# Side-chain replacements in a minibinder against a Lar family protein

The target is a bacterial restriction alleviation protein of the Lar family.

Target sequence: MMRDLTGKAKPCPMCGSERVYLEEPTYEGIFDVKIRCADCGLMGFKSFMRGAKNPVEKTIDYWNERKYKG

Starting binder: HNPIVVNMIDDQVDNFKDAAKDAKKFAKKLEGKSKKELEKIIKLFQKIHSDNLDELAKTFPSVKDEVKKVKKRIKKIAEKILND

All structures and binding effects are computed rather than measured, and may be mistaken.

## V5F+N52M+E55F

This candidate scores below the starting design, which remains the reference. Binder Asn52 gives up hydrogen bonds to target Asp32 and Lys34, and Glu55 its salt bridge to target Arg36. The binder's new Phe5 only reaches the same partners as valine, so the lost polar pairing is a plausible cause.

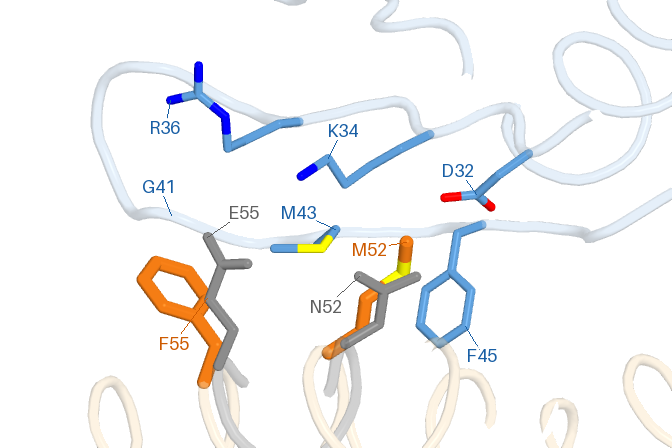
N52M and E55F near target Asp32, Lys34 and Arg36, with old side chains gray, new ones orange and target residues blue. Here and below, any dashes link polar atoms that lie close in one sampled model; the discussion ignores those that don't recur across predictions.

## M8G+D18P+E55P

The combination is computed to be strongly unfavorable. No reliable complex emerges. Glycine removes the binder side chain that lies against target Leu42, Tyr62, Trp63 and Arg66, while a proline in each helix probably disrupts backbone hydrogen bonding.

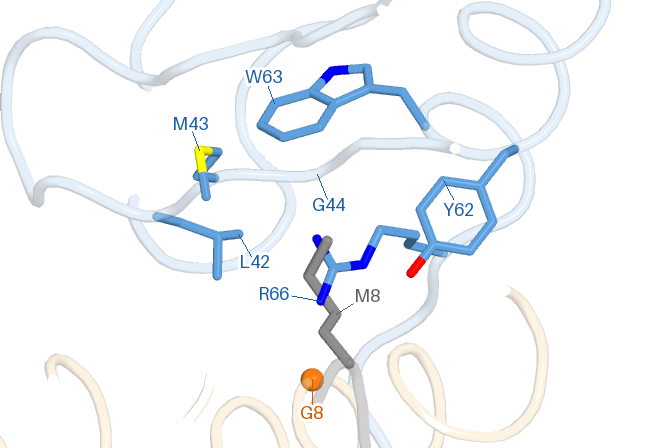
M8G beside target Leu42, Tyr62, Trp63 and Arg66.

## I4K+I41L+T59K

These replacements score above the reference and are carried forward. Binder Lys4 and Leu41 keep their predecessors' contacts with target Pro13 and Met49, respectively, while Lys59 sits near the similarly charged target Arg36. Target Tyr62 exchanges its hydrogen bond with binder Asp11 for bonds to Gln12 and the Met8 backbone. That rearrangement may help, but the edited sites offer no clear explanation.

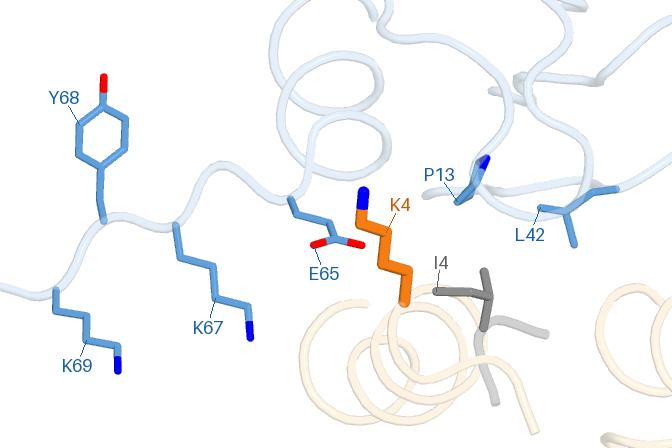
I4K with target Pro13, Glu65 and Lys67.

## F45L+F60A

The pair is computed to be favorable and joins the reference. Both side chains shrink: binder Leu45 retains only target Ile30, and Ala60 just grazes the patch around target Met14 and Leu42. Meanwhile, binder Ala19, Ala23 and Leu41 gain contacts with target Ser47, Met49 and Ile30, respectively. Removing bulk may let the helices settle closer.

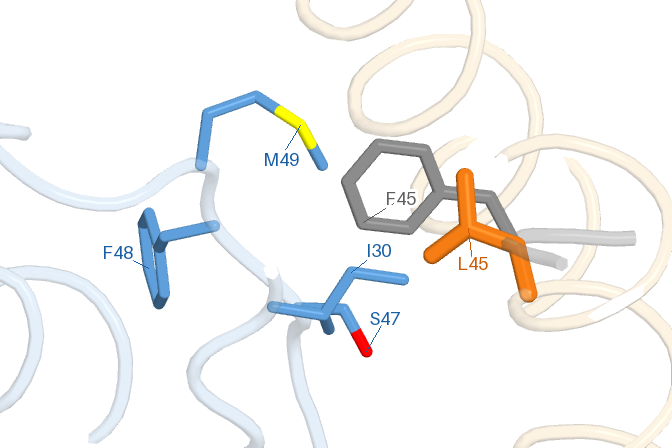
F45L facing target Ile30, Ser47, Phe48 and Met49.

## A23P+L44Q+L45W

This candidate falls far below the reference, and its position on the target is uncertain. Binder Leu44 and Leu45 both rest against target Ile30 in the reference; glutamine makes that contact polar, and tryptophan may overfill it. Proline could also distort the binder's first helix where it meets target Met49.

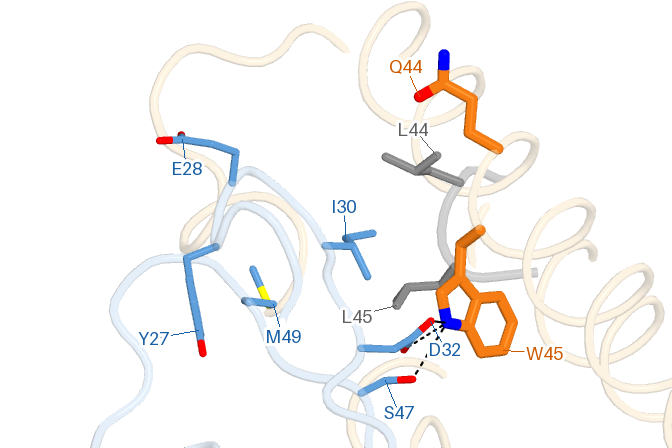
L44Q and L45W around target Tyr27, Ile30 and Met49.

## V5I+F26M+K59V

The computed effect is unfavorable. Binder Ile5 keeps valine's partners, Met26 adds target Arg50, and Val59 removes the like-charge approach to target Arg36. Elsewhere, binder Asn2 loses its hydrogen bond to the target Pro13 backbone, and Glu55 its salt bridge to target Lys34. These indirect losses may outweigh the local gains.

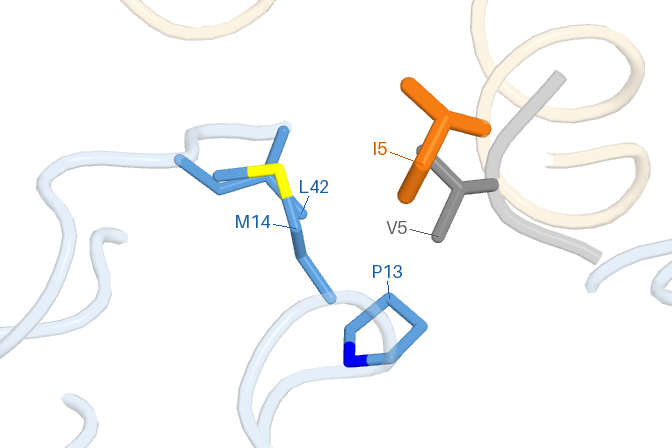
V5I against target Pro13, Met14 and Leu42.

## A23D+E55L+A60F

Together these score far below the reference. Aspartate puts a charge at the binder's contact with target Met49, which is lost. Binder Leu55 cannot form the salt bridge to target Lys34 and instead meets target Met14 and Gly41, while the restored Phe60 finds no stable partner. The pattern suggests that the binder has shifted.

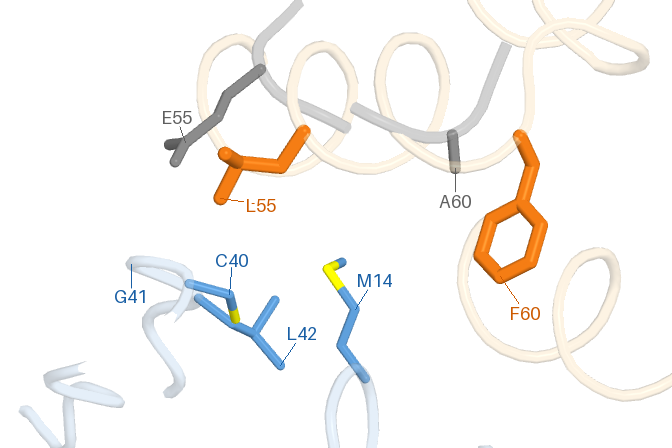
E55L and A60F near target Met14 and Gly41, with the old binder laid onto the new pose.

## N52L+K59W

This pair is computed to be unfavorable. Leucine is similar in size to binder Asn52 and lies against target Met43 and Phe45, but cannot hydrogen-bond to target Asp32 and Lys34. Binder Trp59 only retains the contact with target Gly41. Again, easing the charge conflict apparently fails to offset lost polar bonds.

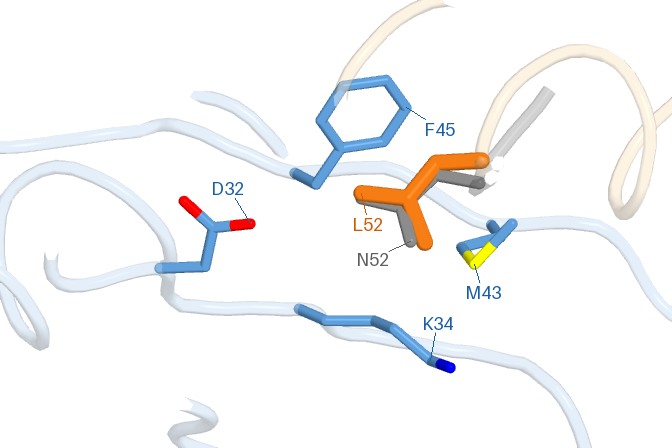
N52L among target Asp32, Lys34, Met43 and Phe45.

## V6A+E55D

The candidate scores about level with the reference and is not adopted. Binder position 6 has no persistent target contact with either residue. The shorter binder Asp55 lets go of target Met43 and moves its salt bridge from target Lys34 to Arg36, suggesting that the negative charge matters more than its exact partner.

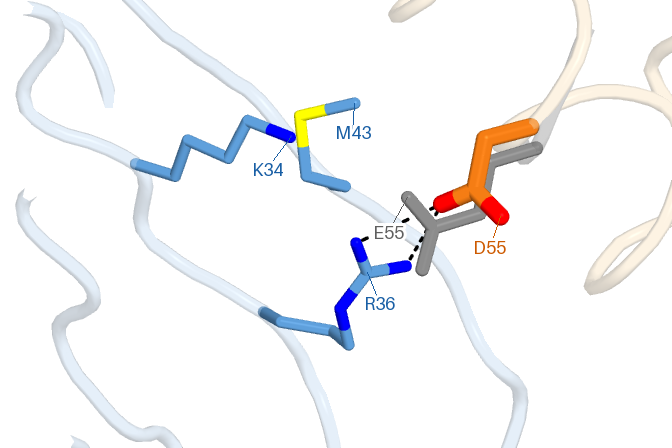
E55D beside target Lys34, Arg36 and Met43.

## D18E+L41M+L56F

A large drop below the reference follows these replacements. Binder Glu18 loses aspartate's marginal contact with target Lys46, and Met41 only brushes target Ile30 and Met49. Binder Phe56 keeps target Leu42 but loses Met43. The rigid ring may fit poorly against this strand, although looser packing at position 41 could also be responsible.

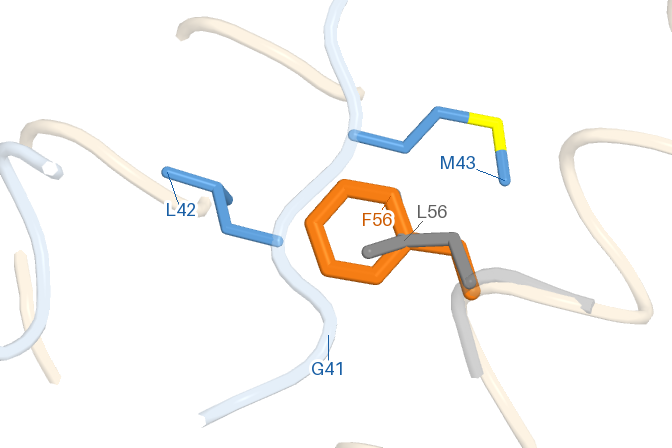
L56F over target Gly41, Leu42 and Met43.

## Q12I+A23G

The computed effect is roughly neutral, and the reference stands. Binder Ile12 still touches target Phe45 but lacks glutamine's hydrogen bonds to that residue's backbone and to target Tyr62. Binder Gly23 largely withdraws from target Met49. The contacts do not explain why these losses are tolerated.

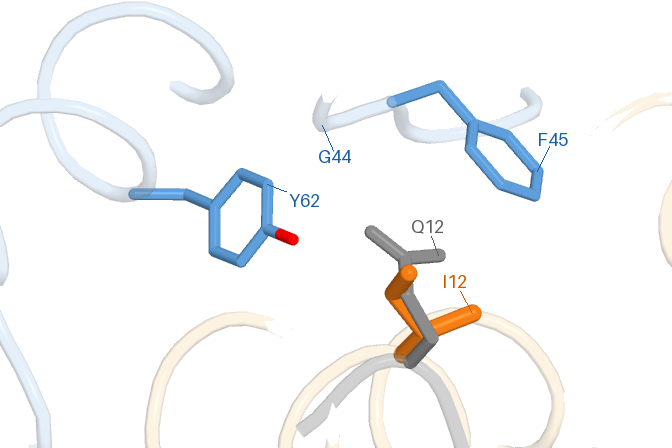
Q12I next to target Gly44, Phe45 and Tyr62.

## D14E+L56M+S62G

This candidate scores above the reference and replaces it. Binder Met56 keeps target Met43 and trades target Leu42 for Phe45, while Glu14 and Gly62 make no lasting target contact. Binder Lys40 also regains a salt bridge to target Glu28. Flexible methionine may suit this hydrophobic surface, but its contribution is not isolated.

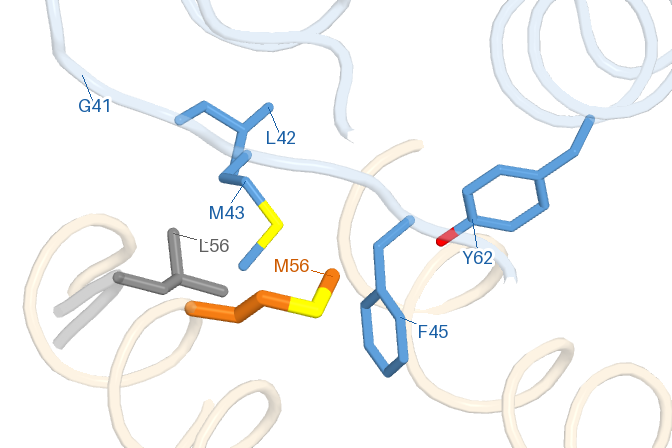
L56M with target Leu42, Met43 and Phe45.

## K4F+A19L+A60V

These replacements are computed to be markedly unfavorable. Each reaches new partners: binder Phe4 leaves target Pro13 for Arg66 and Tyr68, Leu19 adds target Phe48 and Met49, and Val60 engages target Met14, Gly41 and Leu42. However, binder Met8 separates from target Tyr62, and Asn15 loses its bond to the target Phe45 backbone. The added bulk may lever the first helix out of position.

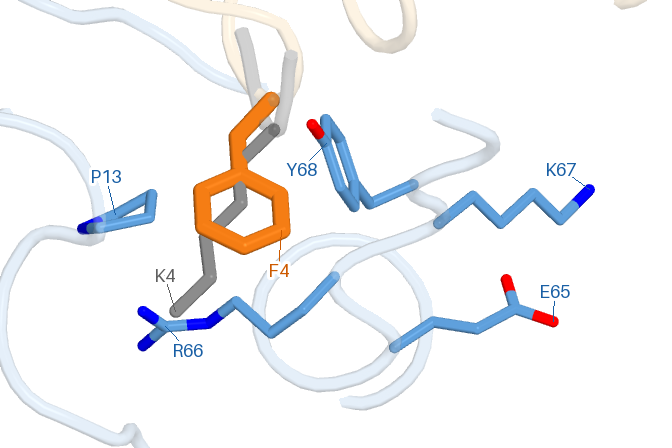
K4F near target Pro13, Arg66 and Tyr68.

## N15L+L45Y+H49G

The candidate scores far below the reference. No dependable binding arrangement is predicted. Leucine cannot reproduce binder Asn15's hydrogen bonds to target Lys46 and the Phe45 backbone, and glycine removes binder His49 from the target Phe45 side chain. Binder Tyr45 also brings bulk and a hydroxyl toward target Ile30 and Met49. Any of these could contribute.

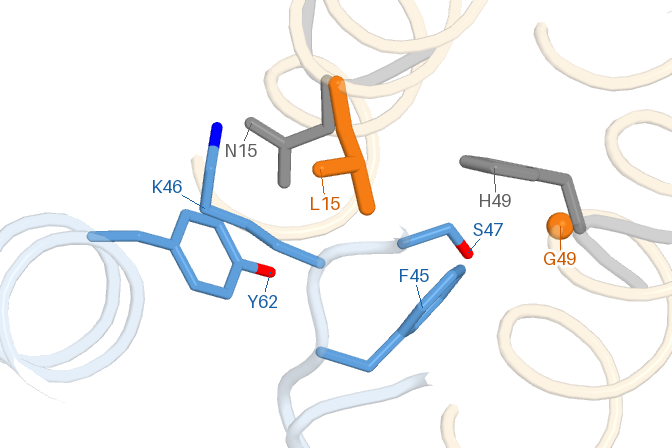
N15L and H49G near target Phe45 and Lys46, with the variant laid onto the earlier design's pose.

## L45V+E55R

Computation finds this pair unfavorable. Binder Val45 scarcely reaches target Ile30 and Met49, suggesting a lower size limit at this site. Binder Arg55 replaces salt bridges to target Lys34 and Arg36 with a positive charge near Lys34, which is likely repulsive.

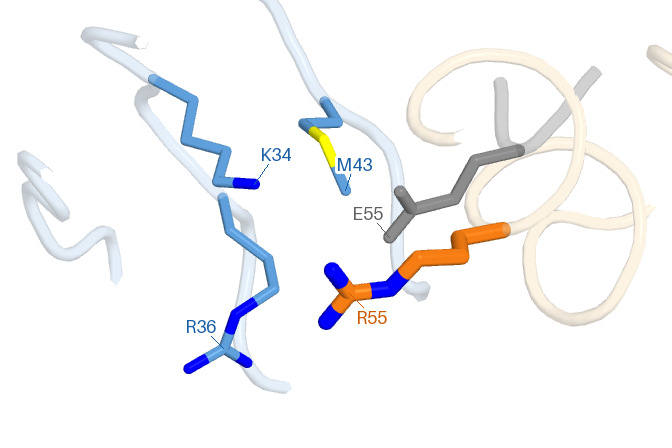
E55R facing target Lys34, Arg36 and Met43.

## N52H+V63T

This candidate ends up below the reference. Binder His52 keeps the hydrogen bond to target Asp32 but not to Lys34, and binder Glu55 also loses its salt bridge to that lysine. Binder position 63 stays out of steady contact, so disturbed pairing around target Lys34 is the likelier cause.

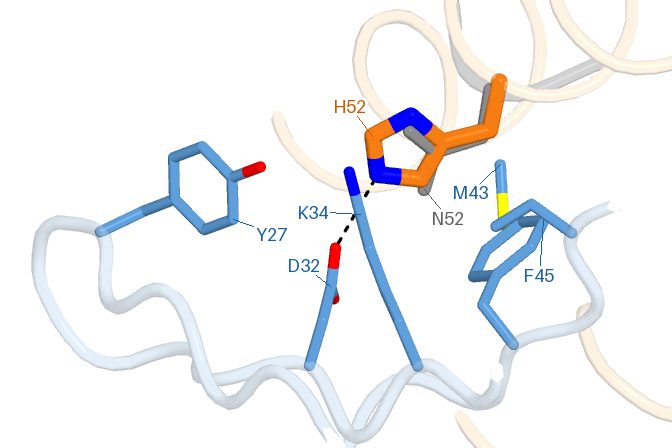
N52H among target Asp32, Lys34, Met43 and Phe45.

## E55Q+A60S

The combination is computed to be unfavorable. Binder Gln55 matches glutamate's shape and still touches target Met43, but forms no salt bridges with target Lys34 and Arg36. Binder Ser60 gains a hydrogen bond to the target Cys40 backbone, which apparently does not compensate for the missing charge.

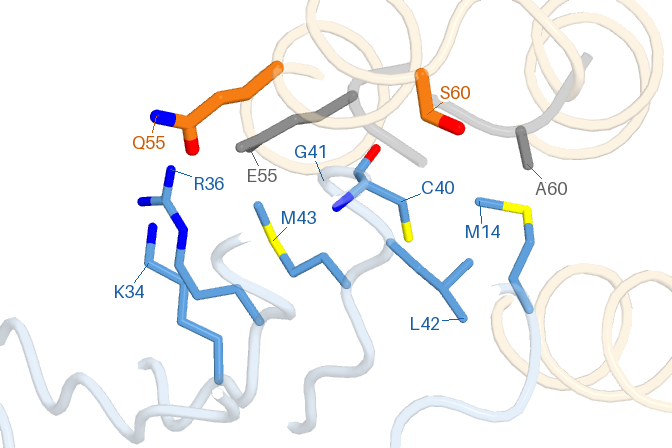
E55Q and A60S with target Lys34, Arg36 and Cys40.

## Final design and interface preferences

The best design carries I4K+D14E+I41L+F45L+L56M+T59K+F60A+S62G. It scores far above the starting binder, with a confidently predicted interface.

Final sequence: HNPKVVNMIDDQVENFKDAAKDAKKFAKKLEGKSKKELEKLIKLLQKIHSDNLDEMAKKAPGVKDEVKKVKKRIKKIAEKILND

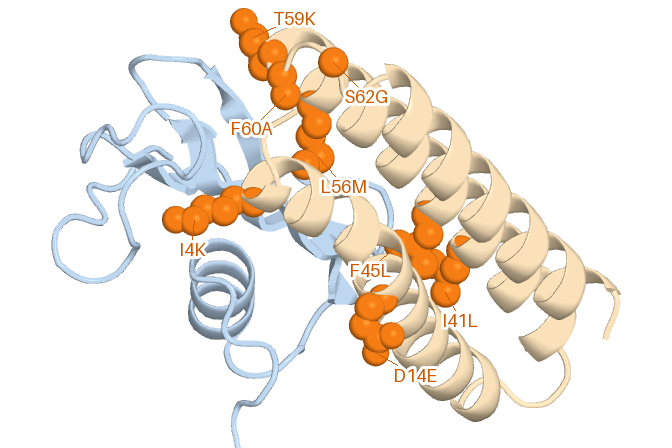
The final complex, with the target pale blue, the binder pale orange and side chains differing from the start as orange spheres.

The predictions favor moderately sized hydrophobic side chains, although grouped replacements leave individual contributions uncertain. Binder Met8 lies against target Leu42, Tyr62 and Trp63. Binder leucines 41, 44 and 45 cover target Ile30, while binder His49 and Met56 meet target Phe45. Alanine is preferred at binder positions 19 and 60.

The most consistent polar preferences are binder Asn52, bridging target Asp32 and Lys34, and an acid at binder position 55, facing target Lys34 and Arg36. Binder Asn15 also appears worth keeping for its bonds to target Lys46 and the Phe45 backbone, whereas those of binder Gln12 seem dispensable.

The predictions argue against helical prolines, aromatic bulk at binder positions 45, 56 and 60, neutral or positive residues at 55, and extra hydrophobic contact gained at the expense of these polar interactions.